# Fitting a helical minibinder to a loop-rich site on an oxidase family protein

The site on this target, a pyridoxamine 5'-phosphate oxidase family protein from unclassified Chloroflexota, poses a mixed chemical problem. Aromatic and leucine side chains lie among acidic groups, arginine and loop backbone. A binder has to cover the nonpolar surface without stranding polar atoms that would otherwise bond to water.

Target sequence: MLDKLYDQVVACLAAHRTCVISVASPEGGQAALVRYRNRGLEVDCLLPRWSDVVYYLQQDPRVSLVVQEEEGRLRWLRGWGLAQIVSRPDWDGWALGNNAGATLQDLYVVVRVVLRRVDLLDEEQGWGVLGTWERSKADGA

Starting binder, 88 residues: SSSSSAAEAKKALNRGKAKRIVEQAAAVAKHPELPEEVKKNIVEEIVFRINKEIAKEALEEVEELYEKSGSEFLKKLLEKFREIYEEK

All structures and binding effects described here come from computation, not experiment.

In the starting model, the binder's first helix lies across target W50 and forms salt bridges to target E27 and D52. The loop that follows rests on target T103, D106 and L107. Each design is made from the running best and compared with it, and every substitution is in the binder.

## Design 1: Q24L

Binder Q24, in the first helix, packs against target W50. Replacing it with leucine brings a large predicted loss, and the variant cannot be placed reliably on the target. Leucine is ordinarily a good neighbor for tryptophan, so the result suggests that this position needs glutamine's polar amide or its particular shape.

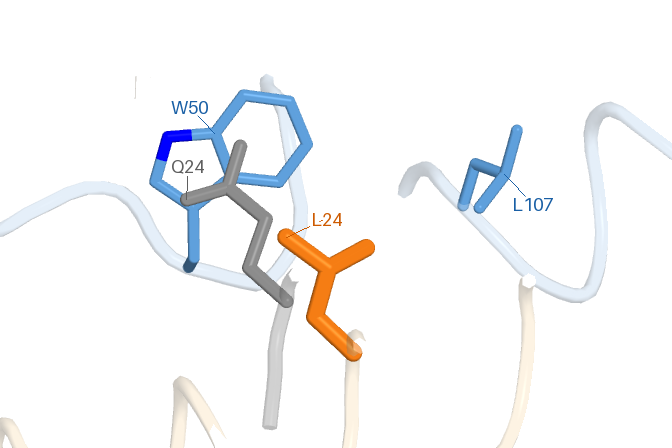
Q24L is shown near target W50 and L107, with the old side chain in gray, the new one in orange and target residues in blue. These views use one predicted model apiece and draw its polar contacts as dashes; the text follows the consensus of the predictions, so the two can differ.

## Design 2: A27I

One helical turn along, binder A27 also touches target W50. With isoleucine here, predicted affinity falls, and the binding geometry becomes uncertain. Isoleucine branches at its first side-chain carbon, which may put bulk too near the backbone for this spot and is less favorable in a helix than alanine.

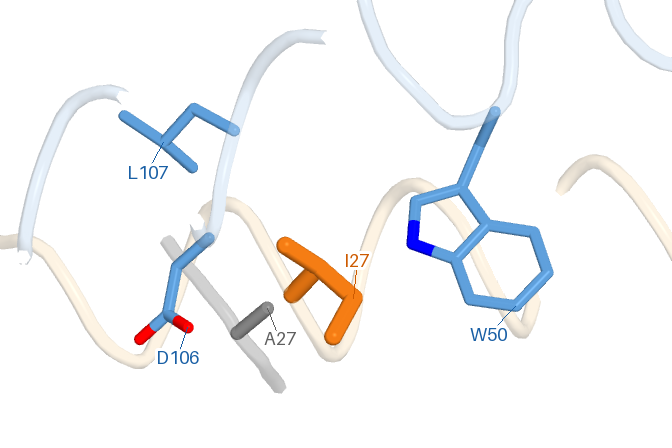
A27I is shown with target W50, D106 and L107.

## Design 3: K17R

Binder K17, in the first helix, forms a salt bridge with target E27. Arginine in its place gives a predicted gain, and this design becomes the running best.

R17 packs against target D52 and forms a salt bridge with it, while binder V28 picks up contact with target L107. Arginine keeps the positive charge but spreads it over a longer, flat group, which probably reaches and pairs with the aspartate more easily.

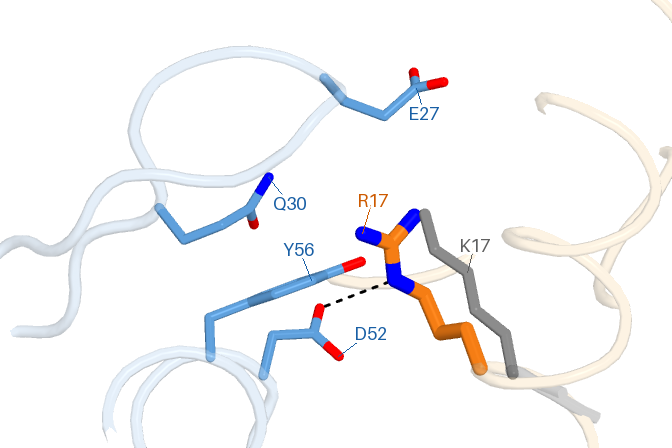
K17R is shown with target E27, Q30, D52 and Y56.

## Design 4: R49E

In the running best, binder R49 in the second helix forms a salt bridge with target D52 and a hydrogen bond to the backbone of target W50. Changing it to glutamate makes predicted binding much weaker.

E49 puts a negative charge close to D52. Attraction has probably turned into repulsion, and a carboxylate cannot replace arginine as a hydrogen-bond donor.

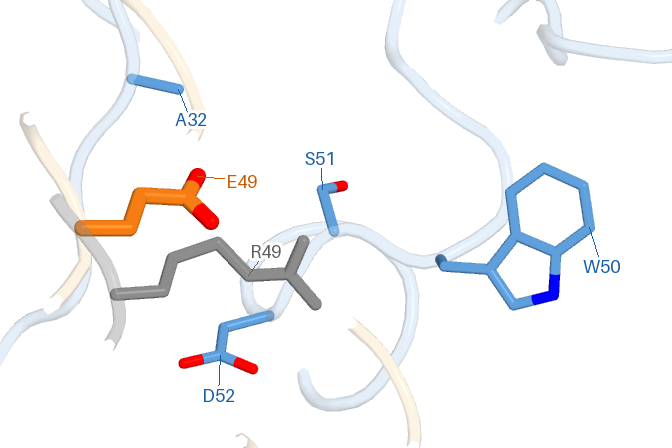
R49E is shown with target A32, W50, S51 and D52.

## Design 5: Q24F

Phenylalanine replaces binder Q24, which still rests on target W50. Predicted affinity decreases sharply, and no dependable complex emerges. Whatever stacking the ring might offer, it is bulky and lacks an amide. Together with the leucine result, this suggests that nonpolar surface is no substitute for glutamine here.

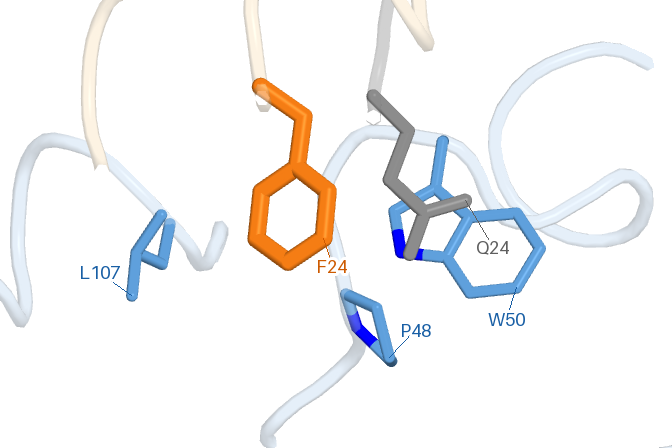
Q24F is shown with target P48, W50 and L107.

## Design 6: N41E

Binder N41, in the second helix, has no lasting contact with the target. When it becomes glutamate, predicted affinity rises, and the substitution joins K17R in the running best.

E41 forms a salt bridge with target R35. The extra length and negative charge probably let it engage a partner that asparagine leaves unused. Glutamate thus fares differently at positions 41 and 49, in keeping with the opposite target charges they face.

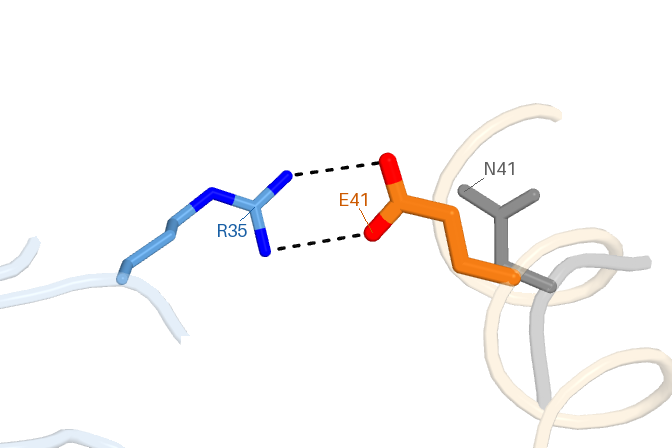
N41E is shown with target R35.

## Design 7: Q24F

With E41 in place, binder Q24 still contacts target W50 and is again exchanged for phenylalanine. The substitution is predicted to be very harmful, leaving the binder's position unresolved. The added salt bridge apparently cannot offset the cost of losing this glutamine.

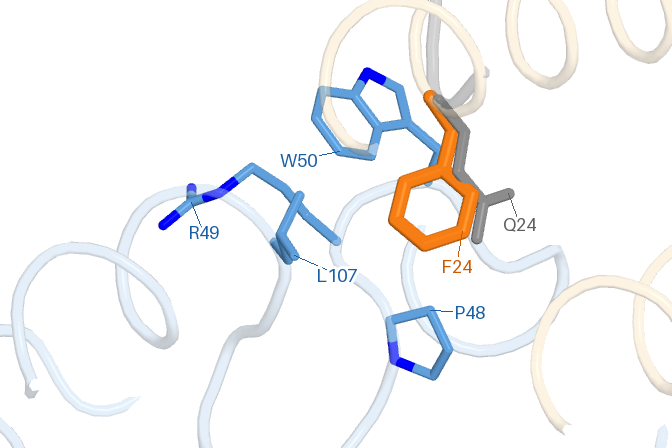
Q24F, laid onto the earlier design's pose, is shown with target P48, R49, W50 and L107.

## Design 8: L65A

Binder L65 sits in the third helix and makes no persistent contact with the target. Trimming it to alanine produces a large predicted loss.

A65 makes no such contact either, but binder R20 loses its packing against target W50. The contacts do little to explain so large an effect. One possibility is that the leucine supports the binder's own fold and so helps position the first helix.

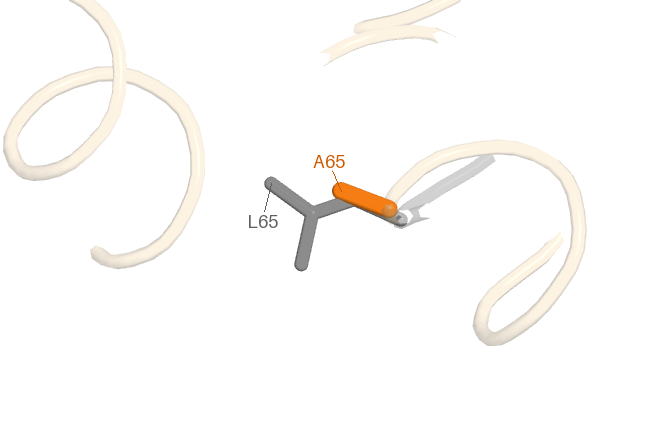
L65A is shown with no target residue close enough to be drawn.

## Design 9: R20P, Q24E, A27V and L34I

Binder R20 packs on target W50 and Y55 and pairs with target D52, while binder Q24 and A27 both touch W50. Binder L34, in the loop, lies against target T103 and L107. With proline, glutamate, valine and isoleucine at these respective positions, predicted affinity falls steeply.

No trustworthy arrangement of the complex is found, and no single substitution can be blamed. Proline is a plausible contributor, since it both removes a salt bridge and interrupts the helix's backbone hydrogen bonding.

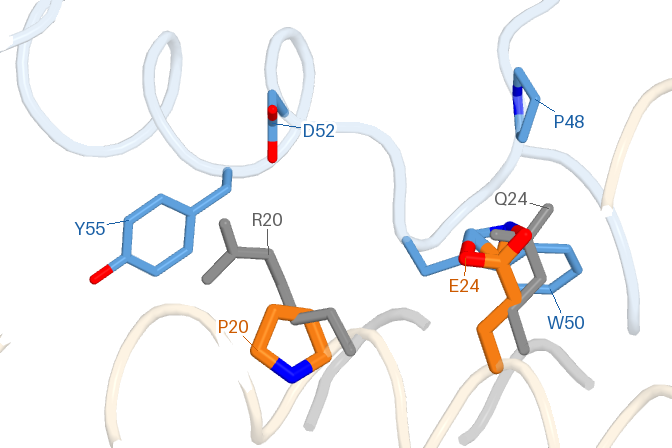
R20P and Q24E are shown with target P48, W50, D52 and Y55.

## Design 10: V38F

Binder V38, in the second helix, only grazes target L96 and Y108. Phenylalanine here is predicted to be helpful, and it is carried forward with R17 and E41.

F38 packs against target R35, L96, L104 and Y108, and binder R49 gains contact with target S51. The ring probably fills a largely nonpolar space that valine is too short to occupy. Unlike Q24F, this substitution gives up no polar group to add its aromatic surface.

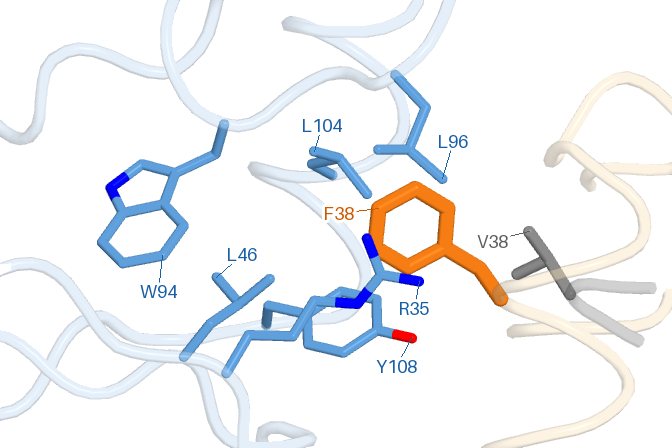
V38F is shown with target R35, L46, W94, L96, L104 and Y108.

## Design 11: R20Y, F38Y, E45K and R49E

Binder R20 and R49 both pair with target D52, with R20 also touching target Y55 and R49 bonding to the target W50 backbone. Binder F38 occupies the patch around target L96 and Y108, and binder E45 lightly brushes target P48, S51 and D52. Changing these to Y20, E49, Y38 and K45 makes predicted binding far weaker.

The model settles on no reliable placement. R49E is already very harmful alone in the predictions and could account for the result, so little can be learned about the other substitutions.

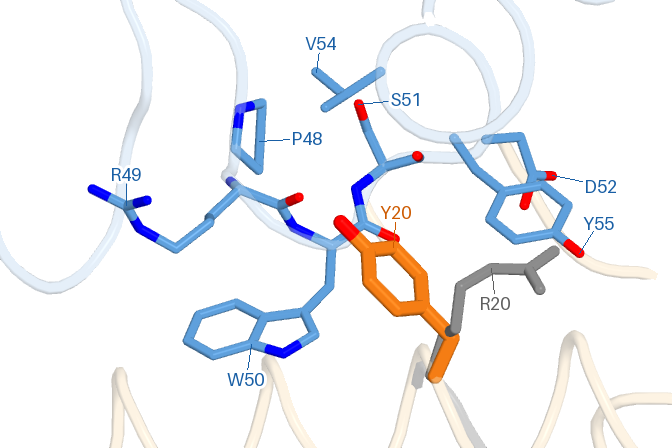
R20Y, laid onto the earlier design's pose, is shown with target P48, R49, W50, S51, D52, V54 and Y55.

## Design 12: R49E

Binder R49 now packs on target S51 and D52 as well as making its salt bridge and backbone hydrogen bond. Glutamate is substituted here alone. The result is a large predicted loss, this time without a credible docked structure. Repulsion from D52 remains the likely cause, and the additions of E41 and F38 do not overcome it.

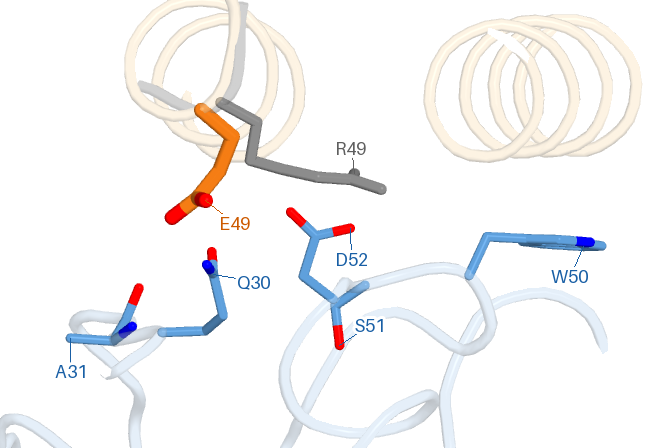
R49E, laid onto the earlier design's pose, is shown with target Q30, A31, W50, S51 and D52.

## Design 13: Q24F

Phenylalanine replaces binder Q24 beside target W50, now in a binder that also carries F38. Predicted affinity drops heavily, and the binding mode is undefined. The same outcome in different backgrounds suggests a local requirement that contacts elsewhere do not relieve.

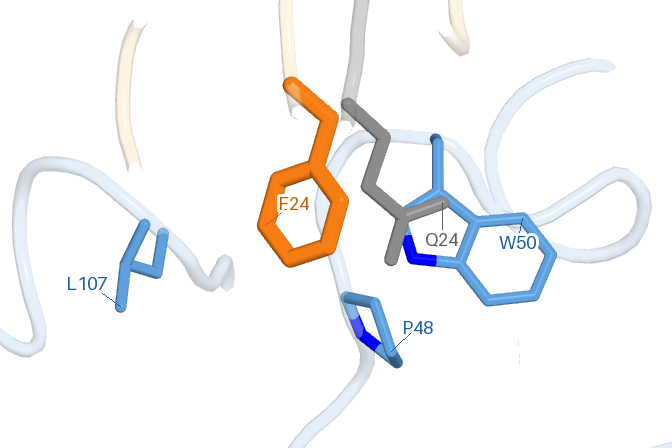
Q24F is shown with target P48, W50 and L107.

## Design 14: R17N

In the running best, binder R17 forms salt bridges with both target E27 and D52 and packs against the latter. Asparagine at this position makes predicted binding weaker.

N17 scarcely reaches D52, and binder R49 loses its contact with target S51. A short, neutral side chain cannot pair with these acids. The comparisons with lysine and asparagine together suggest that both reach and positive charge matter here.

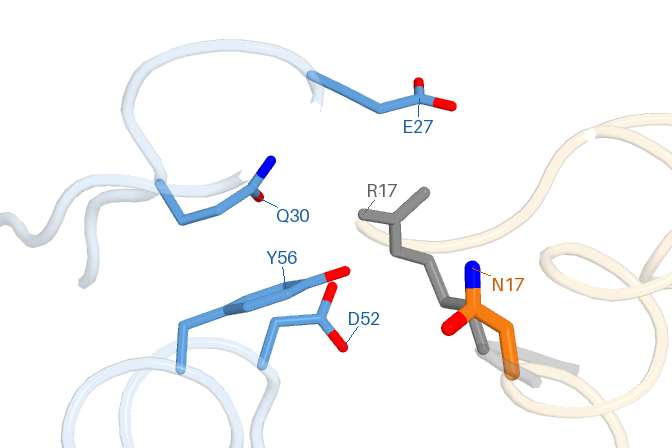
R17N is shown with target E27, Q30, D52 and Y56.

## Design 15: Q24N, A27N, E41M and E45Y

Binder Q24 and A27 lie against target W50, binder E41 pairs with target R35, and binder E45 skims target P48, S51 and D52. The first two become asparagine, and the others methionine and tyrosine. Predicted affinity decreases greatly, and the complex is too uncertain for contacts to be assigned.

Methionine cannot keep the salt bridge, and asparagine at position 24 holds its amide closer to the helix than glutamine does. Either could contribute, but the effects cannot be separated.

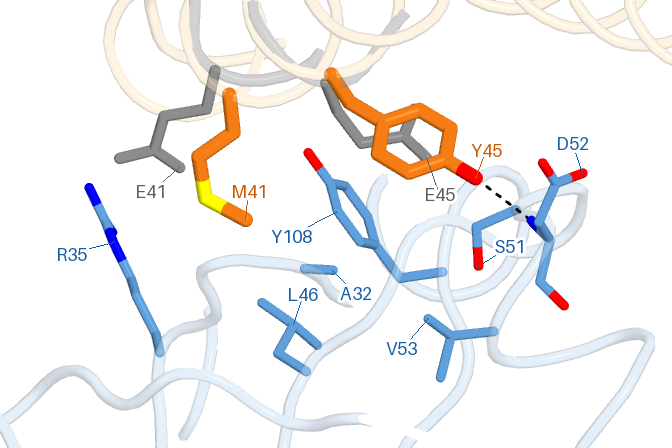
E45Y and E41M are shown with target A32, R35, L46, S51, D52, V53 and Y108.

## Design 16: I21V, E23K, A27L and S69T

Binder E23 and A27 pack on target W50. Binder I21 in the first helix and S69 in the third have no consistent target contact. With K23, L27, V21 and T69 introduced together, predicted affinity increases, and all four enter the running best.

K23 keeps the contact with W50, L27 touches both W50 and target L107, and V21 and T69 still make no regular target contact. Binder Q24 gains packing on target P48 and hydrogen bonds to the backbone of target R49 and W50. Binder R17 loses its packing on target D52 but keeps the salt bridge.

No substitution can take the credit alone. Leucine branches farther from the backbone than isoleucine, which may let it span W50 and L107 where A27I fared poorly. The bonds made by Q24 also offer a likely reason why its nonpolar replacements do badly.

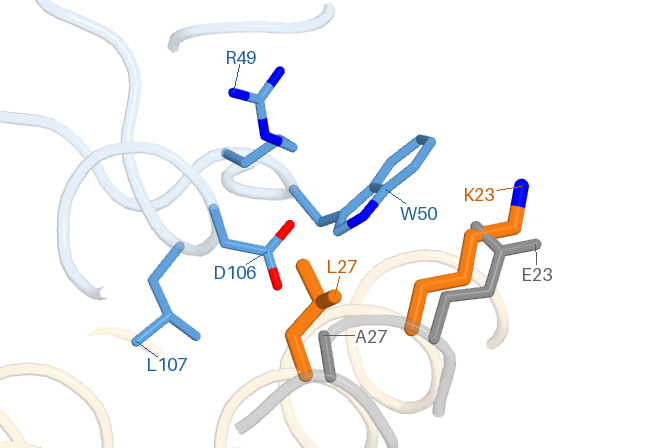
A27L and E23K are shown with target R49, W50, D106 and L107.

## Design 17: Q24E, E37K, F38V and E41N

Binder Q24 now packs on target P48 and W50 and hydrogen-bonds to the backbone of target R49, W50 and L107. Binder E37 makes only glancing contact with target R35 and L96, F38 fills the neighboring patch, and E41 pairs with R35. Glutamate at 24, lysine at 37, valine at 38 and asparagine at 41 together give a large predicted loss, with no convincing bound structure.

F38V and E41N undo earlier predicted gains, and Q24E removes the amide's ability to donate hydrogen bonds. These are all plausible contributors, though their shares, and that of E37K, are unknown.

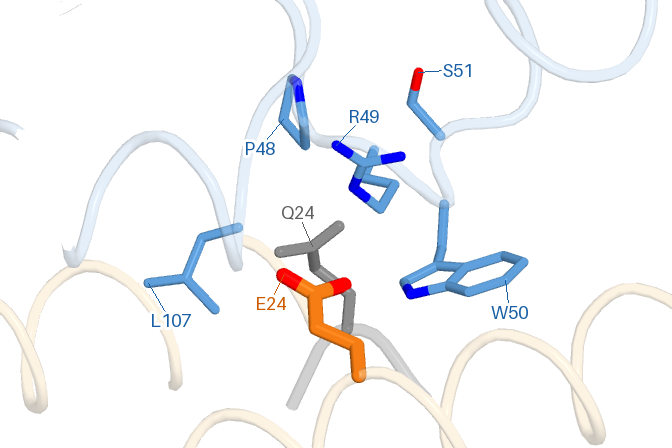
Q24E is shown with target P48, R49, W50, S51 and L107.

## The resulting binder

Design 16 is the best overall, carrying K17R, I21V, E23K, A27L, V38F, N41E and S69T. Its predicted binding is much stronger than that of the starting design, and its interface is modelled with confidence.

Final sequence: SSSSSAAEAKKALNRGRAKRVVKQAALVAKHPELPEEFKKEIVEEIVFRINKEIAKEALEEVEELYEKTGSEFLKKLLEKFREIYEEK

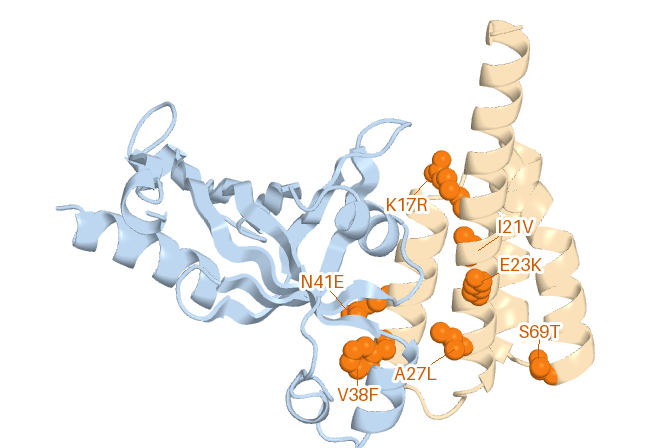
The whole final complex is shown with the target in pale blue, the binder in pale orange and side chains that differ from the start as orange spheres.

## What this target wants from a binder

The predictions favor long, positive side chains around target D52. Arginine is preferred at binder position 17, where it also reaches target E27, and at 49, where it also bonds to the target backbone. Binder R20 joins this cluster, though it is never changed alone. Near target R35 the charge preference reverses, favoring glutamate at binder position 41.

Around target W50, the predictions favor glutamine at binder position 24, whose amide bonds to the target backbone. Leucine at 27 spans target W50 and L107, with support only from a combined design. Phenylalanine at 38 suits the patch formed by target R35, L96, L104 and Y108. Binder H31, E33 and L34 cover the region of target T103, D106 and L107, but their individual importance is untested.

The substitutions to avoid, on these predictions, are leucine or phenylalanine at 24, isoleucine at 27, an acid at 49 and a short, neutral residue at 17. The predictions also favor keeping binder L65, even though it lies outside the interface.